An arginine at the edge of a leucine-rich helical surface marked this site on the target, a cell division protein FtsQ/DivIB C-terminal domain-containing protein from unclassified Desulfuromonadales. Nearby lay a short strand and a loop rich in aspartates.

The target sequence was: MLDAGDRLDYPLISGIDRQLLLDQPEQARELLLGALGLLSELAQRRVFGLDQVSELRVTPQEGITLYTYRGGVPVRFGQNGYRTKLDRLERIYRELQPRLAAIDYIDLNVVERVIVKLESHRNRGRG

The starting design, a minibinder of 65 residues, was: MEKFFFKKKIDDLDIYFKIYENPKELFAYIKDKDLKIYIRIRYENPEEVKEIIKFFEEIIKEYLR

Folding the sequences together gives this model.
């Protein structure tokens, strides 16, 4: 029924540190709950919602990095403040969406702004 | 290459587990009306699988509360 390769129907959570989960489950728990909370928040959003998300990569060092479904653009959320960061992203996302292929990354893990890095070392399309 | 599949129900949520041997990966699939996700974790020893499954069950139960 469900398959590991079925990416069109479900976003993927990845990057979870096996060793952290087994050795320090409370820290791994907080990371996973954060990712699930972000997905729950995305499920309520209209401008940048679940249909825009391919993957959440979750690590203790970087926190959450979200990859867009179209273009595979990394969006850095960091360790906290996901609602506020989503609010900031949504304010500009309609202008960014048609240009995702030209964007190298979006960094929301900065104080009160959004950094959009345009592609400077050609990020080849995948196909 | 060995693959195990089973389902667990936590409250009103079905969680599906697939456990692979090559590569050693565990997938937890959560299929809810408003939340559909895959969670992937690499494991090294078969004994870890039980711990990982318990961890996911506890997290999902807390999340749904």
């Amino acid at each position: 029924m469900l398959d590991a390769g079925d990416r069109l129907d479900y976003p993927l959570i990845s990057g979870i540190d096996r060793q952290l989960l087994l050795d320090q489950p409370e820290q791994a728990r907080e990371l996973l709950l954060g990712a699930l909370g972000l997905l729950s928040e995305l499920a309520q959003r209209r401008v940048f919602g679940l249909d825009q998300v391919s993957e959440l990569r979750v690590t203790p060092q970087e926190g959450i990095t979200l990859y867009t479904y179209r273009g595979g653009v990394p969006v850095r959320f960091g360790q906290n403040g996901y609602r506020t960061k989503l609010d900031r992203l949504e304010r500009i996302y309609r202008e960014l969406q048609p240009r995702l292929a030209a964007i190298d990354y979006i960094d929301l893990n900065v104080v009160e702004r959004v950094i959009v890095k345009l592609e400077s070392h050609r990020n080849r399309g995948r196909g | 290459m060995e693959k195990f599949f089973f389902k667990k129900k936590i409250d009103d949520l079905d969680i599906y587990f697939k456990i692979y041997e090559n590569p050693k990966e565990l997938f937890a699939y959560i299929k809810d009306k408003d939340l559909k996700i895959y969670i992937r974790i690499r494991y090294e020893n078969p004994e870890e699988v039980k711990e990982i499954i318990k961890f996911f069950e506890e997290i999902i139960k807390e999340y749904l509360r």

Every structure described here was computed, as was every effect on binding, and none was measured. At the start, the binder's fourth strand paired with the target backbone at Pro11 and Ile13, its helix covered target Leu21, Leu32, Leu33 and Leu36, and its Glu44 and Glu48 formed salt bridges with that arginine, Arg18. Each mutant was made from, and compared with, the best design so far, called the incumbent.

Upon the swap Arg42Lys, the complex was predicted to form about as readily as before. On the binder's fourth strand, arginine had only grazed target Arg18, and lysine did the same. The swap preserved both the positive charge and the marginal contact, and the starting design remained the incumbent.

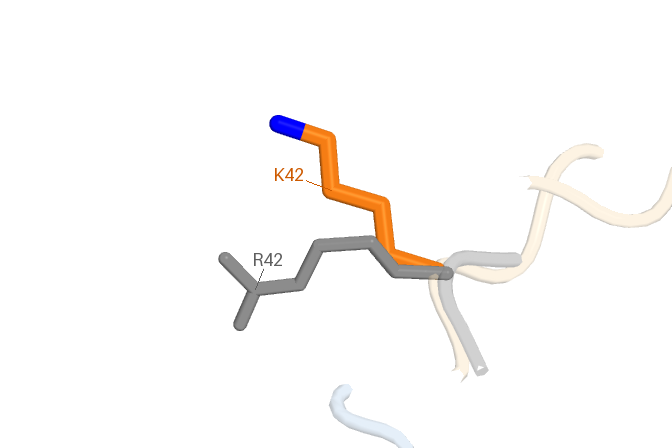
Arg42Lys is shown with the old side chain gray and the new one orange; target residues, blue in close-ups, were too distant to be drawn here. Dashes in these pictures mark polar contacts in a single prediction; the text goes by what most predictions agree on, which may be fewer bonds.

In silico, Lys18Arg left affinity essentially unaltered. This lysine on the binder's second strand had brushed target Leu2 and Asp3, whereas arginine formed a salt bridge with target Asp6. Elsewhere, binder Tyr63 lost its hydrogen bond to target Ser40. Gain and loss may have cancelled, and the swap was not kept.

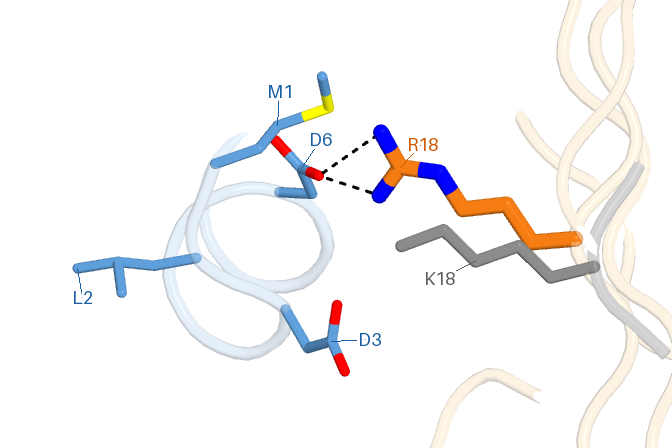
Lys18Arg is shown with target Met1, Leu2, Asp3 and Asp6.

All told, the Arg40Glu mutant was expected to bind no differently. This fourth-strand position gave up its contact with target Leu12 but retained its backbone hydrogen bond to Ile13, while binder Lys3 gained a salt bridge to target Asp3. Strand pairing uses main-chain atoms, which may explain why a charge reversal was tolerated. Arg40 stayed.

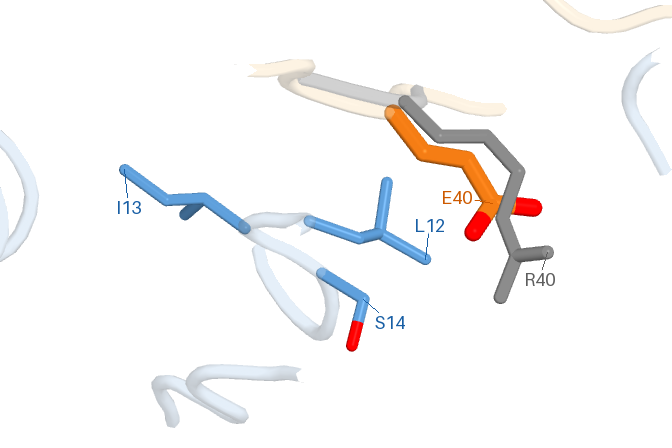
Arg40Glu is shown beside target Leu12, Ile13 and Ser14.

With Tyr16Glu, the modelled complex formed more readily. Neither tyrosine nor glutamate at this second-strand position made lasting contact with the target. New contacts appeared elsewhere, between binder Leu35 and target Leu50 and between binder Tyr38 and target Leu8, but nothing at the swapped position explained the gain. This mutant became the incumbent.

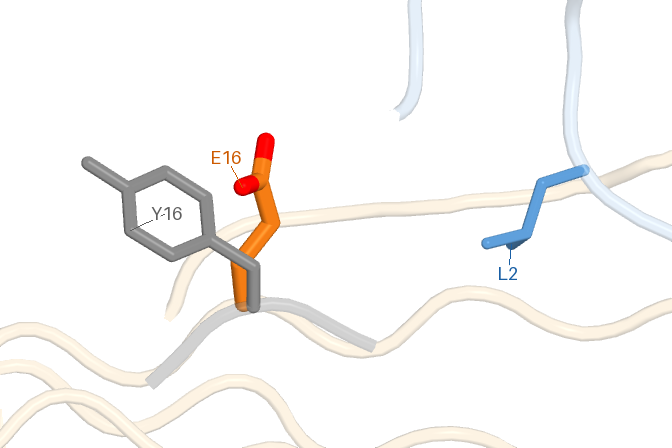
Tyr16Glu is shown with target Leu2.

By computation, Tyr38Asp made little difference to affinity. In the binder's fourth strand, tyrosine had rested against target Leu8 and Tyr10, and aspartate instead met Tyr10 and Leu12. The backbone hydrogen bonds to target Pro11 and Ile13 survived, suggesting that the pairing mattered more than the aromatic ring. The incumbent kept its tyrosine.

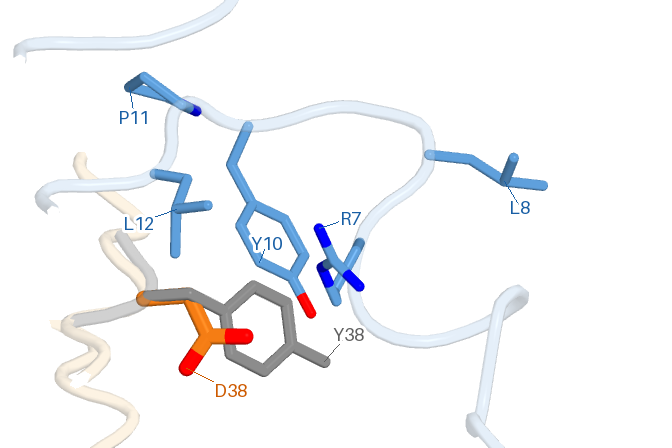
Tyr38Asp is shown among target Arg7, Leu8, Tyr10, Pro11 and Leu12.

On balance, the Glu62Leu mutant was predicted to bind about as strongly as the incumbent. Glutamate, near the end of the binder helix, had formed a salt bridge with target Arg29 and touched Leu33; leucine held on to neither. The bridge was apparently dispensable, although new contacts from binder Phe27 to target Leu12 and binder Tyr63 to target Leu33 may have compensated. The swap was set aside.

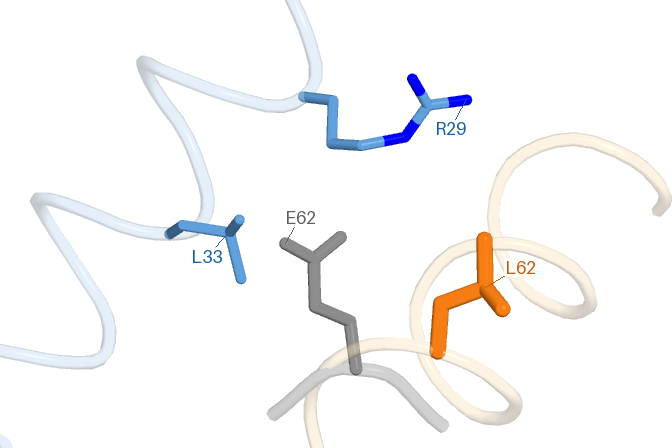
Glu62Leu is shown with target Arg29 and Leu33.

After Ile59Val, the complex was computed to form more readily. Valine, shorter by a methylene group, sat against the same target residues as isoleucine had: Arg29, Leu32 and Leu33. Binder Lys18 meanwhile lost a salt bridge to target Asp6. Perhaps the smaller side chain let the binder helix settle more comfortably, though the contacts did not establish this. Val59 was carried forward with Glu16.

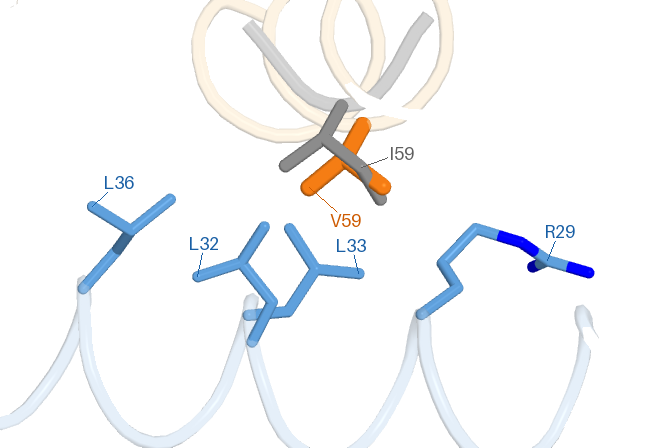
Ile59Val is shown against target Arg29, Leu32, Leu33 and Leu36.

In silico, Tyr63Leu lowered affinity for the target. Tyrosine, late in the binder helix, had lain against target Leu36. Leucine reached both Leu33 and Leu36, but binder Val59 lost its own contact with Leu33. A broad, flat ring may cover this leucine surface better than a branched side chain does, even when the latter finds a new neighbour. Tyr63 was retained.

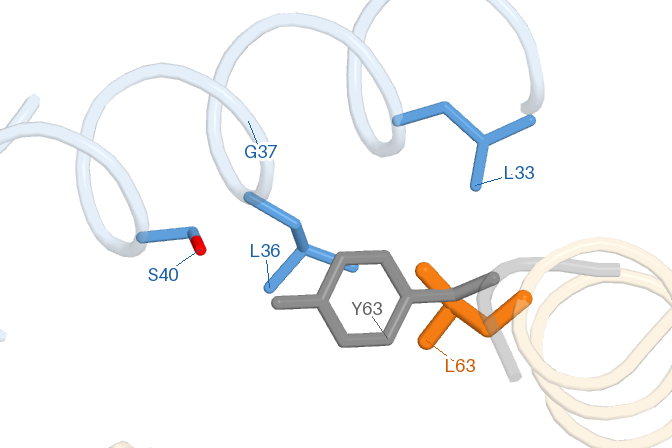
Tyr63Leu is shown with target Leu33, Leu36, Gly37 and Ser40.

Overall, the mutant combining Arg42His and Glu44Asp was expected to bind no differently. Histidine, like the arginine before it, only skimmed target Arg18. In the adjoining binder loop, aspartate preserved glutamate's packing and salt bridge with Arg18, so the shorter acid seemed to have enough reach. A new salt bridge from binder Arg40 to target Glu55 brought no evident benefit, and neither swap was kept.

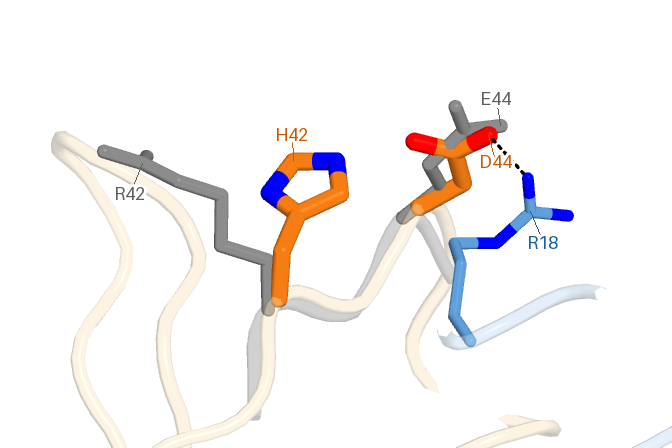
Arg42His and Glu44Asp are shown with target Arg18.

Upon Lys31Arg and Ile37Gly together, the predicted complex formed more readily. On the binder's third strand, lysine had lacked a stable partner, whereas arginine lay against target Tyr10 and hydrogen-bonded to it, as its flat guanidinium group is well suited to do. On the fourth strand, isoleucine had leaned on target Leu39, while glycine only grazed Tyr10, Pro11 and Leu39. Binder Tyr38 gained packing with target Pro11, and binder Arg40 lost its backbone bond to target Ile13, hinting that the strand had adjusted. Both swaps entered the incumbent, and neither could be credited alone.

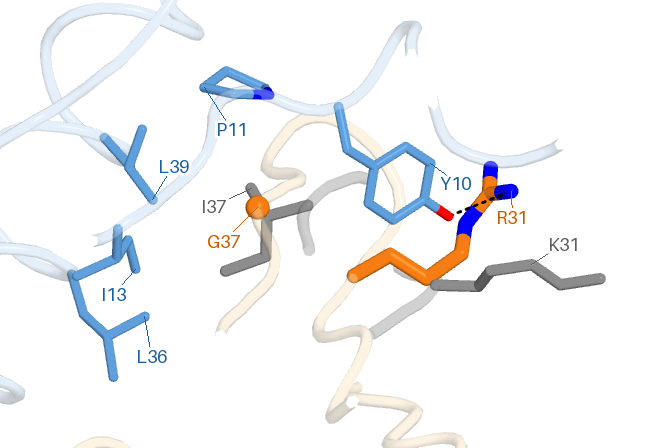
Lys31Arg and Ile37Gly are shown with target Tyr10, Pro11, Ile13, Leu36 and Leu39.

In the models, Tyr38Glu with Tyr63Phe did not appreciably alter affinity. Glutamate lost the ring's packing against target Tyr10, Pro11 and Leu12, yet the backbone bonds to Pro11 and Ile13 again held. On the binder helix, phenylalanine covered target Leu33 and Leu36 just as tyrosine had in the incumbent. Each position seemed to retain what it needed, and the incumbent stood.

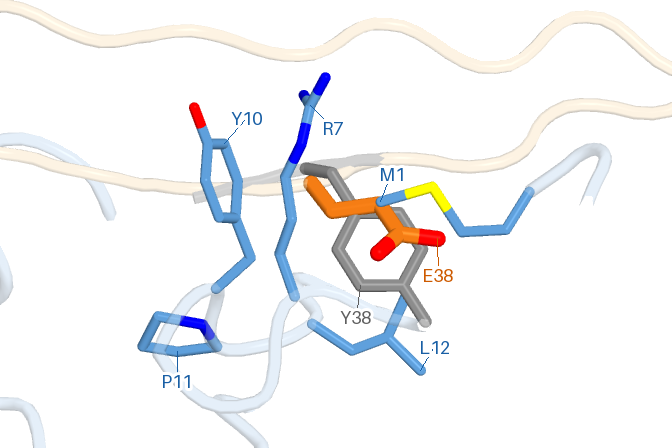
Tyr38Glu is shown with target Met1, Arg7, Tyr10, Pro11 and Leu12.

All told, the mutant carrying Asp14Glu and Ile52Met was predicted to bind more strongly. Neither acid at binder position 14, on the second strand, engaged the target steadily. In the helix, isoleucine had touched target Leu21, and the longer, more flexible methionine reached Arg18 as well. Binder Tyr20 also settled against target Ala4 and Gly5, although binder Glu25 came close to the like-charged target Asp3. Methionine's reach was a plausible cause, but it was not tested alone. Both swaps were carried forward.

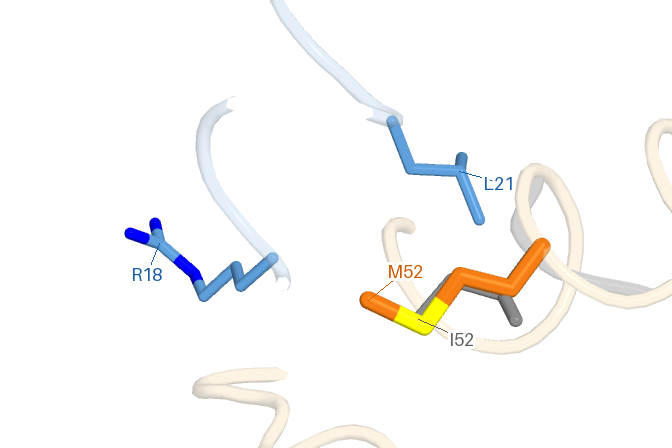
Ile52Met is shown beside target Arg18 and Leu21.

With Lys18Val and Ile19Glu, the complex was modelled as forming less readily. These second-strand positions had no persistent target contact before or after. However, neighbouring binder Tyr20 left target Ala4 and Gly5, and gains elsewhere, including a restored backbone bond from binder Arg40 to target Ile13, did not make up the difference. Replacing a hydrophobic residue with a charge may have disturbed the binder's sheet, but the two effects could not be separated. Both swaps were dropped.

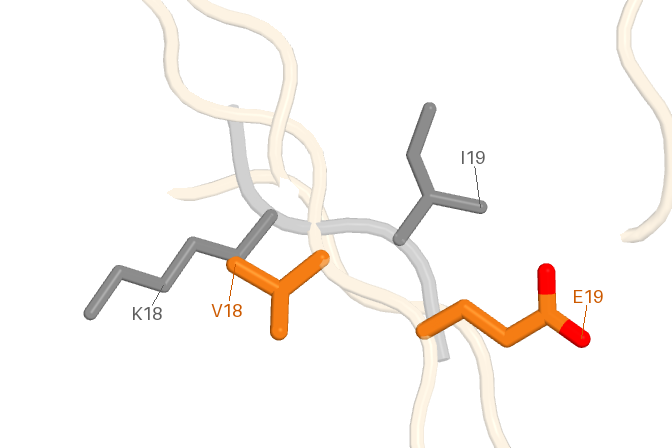
Lys18Val and Ile19Glu are shown with the old binder laid onto the new pose and no target residue near enough to draw.

In silico, Tyr63Phe alone left affinity about where it was. Tyrosine in this incumbent touched target Leu36, and phenylalanine touched both Leu33 and Leu36. Set beside the weaker prediction for leucine, this suggested that the end of the binder helix benefited from an aromatic ring and had little need of the hydroxyl. The incumbent was unchanged.

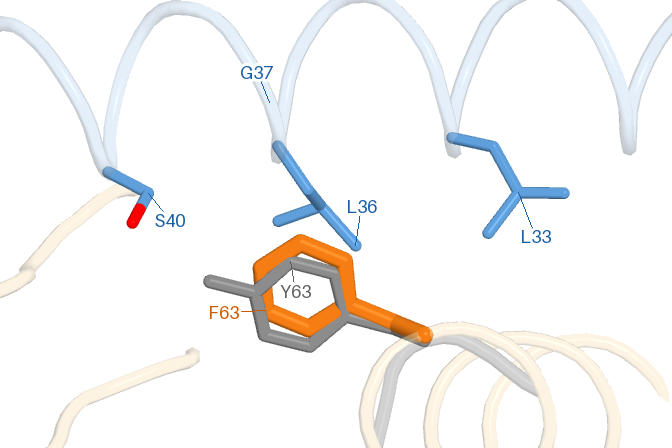
Tyr63Phe is shown with target Leu33, Leu36, Gly37 and Ser40.

Taken as a whole, the mutant with Tyr38Gln and Glu51Asp was expected to bind much like the incumbent. Tyrosine had by now spread across target Asp6, Arg7, Tyr10, Pro11 and Leu12. Glutamine touched Tyr10 and Leu12, hydrogen-bonded to the Tyr10 backbone and preserved the strand pairing. In the binder helix, shortening Glu51 removed a contact with target Leu22, while binder Glu58 gained a salt bridge to target Arg29. Position 38 again appeared to work mainly through its backbone. Neither swap was adopted.

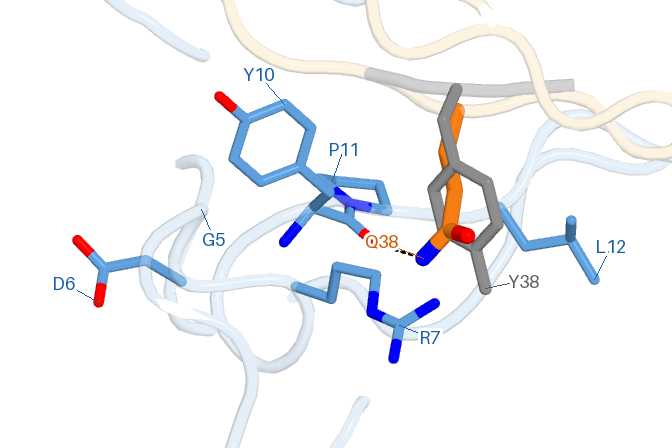
Tyr38Gln is shown among target Gly5, Asp6, Arg7, Tyr10, Pro11 and Leu12.

Upon Glu48Pro, the complex was predicted to form far less readily. Glutamate, early in the binder helix, had formed a salt bridge with target Arg18 and lain against both Arg18 and Leu22. Proline kept none of these contacts, the binder shifted on the target, and binder Tyr20 parted from target Ala4 and Gly5. Proline lacks both a charge and a backbone amide hydrogen, so the lost contacts, a distorted helix or both could have been responsible. Glu48 stayed.

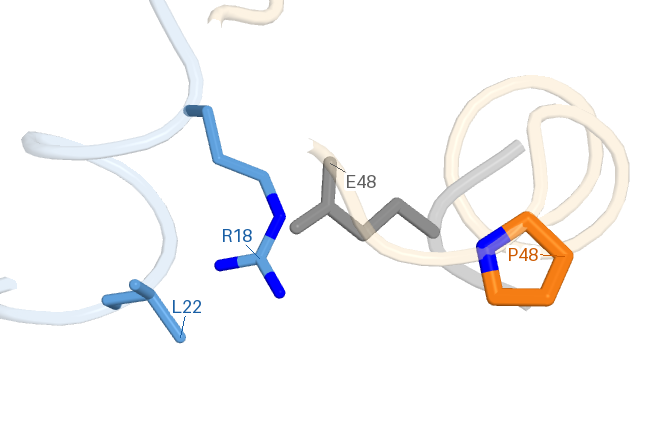
Glu48Pro is shown with target Arg18 and Leu22.

The best design overall therefore carried Asp14Glu, Tyr16Glu, Lys31Arg, Ile37Gly, Ile52Met and Ile59Val. It was predicted to bind far better than the starting design, and its interface was modelled with confidence.

Its sequence was: MEKFFFKKKIDDLEIEFKIYENPKELFAYIRDKDLKGYIRIRYENPEEVKEMIKFFEEVIKEYLR

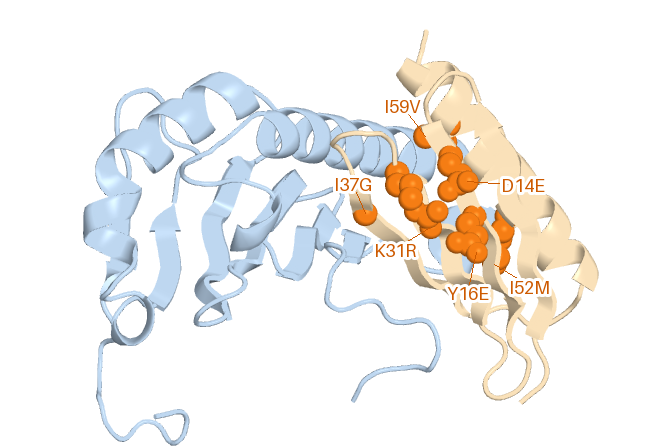
The whole final complex is shown with the target pale blue, the binder pale orange and the side chains that differ from the start as orange spheres.

For this target, the predictions favored a binder that offered a strand for backbone pairing and a helix for the leucine-rich surface. Binder position 38 paired with target Pro11 and Ile13 whether it held tyrosine, aspartate, glutamate or glutamine. Along the helix, the preferred design had methionine at 52 against target Arg18 and Leu21, a compact valine at 59 against Leu32 and Leu33, and an aromatic ring at 63 over Leu36. Binder Ile39, Phe55 and Phe56 also met target Leu32, but were never varied. Acids at binder positions 44 and 48 engaged target Arg18, while arginine at 31, introduced with glycine at 37, engaged target Tyr10. The support for Arg31, Gly37 and Met52 came only from paired swaps.

The predictions argued most strongly against proline at binder position 48, and also against leucine at 63 and the combination of valine at 18 with glutamate at 19. Extra salt bridges around the edge of the site brought no clear predicted gain, so the models favored preserving the strand pairing and the acids around target Arg18 while adjusting the size and shape of the hydrophobic side chains.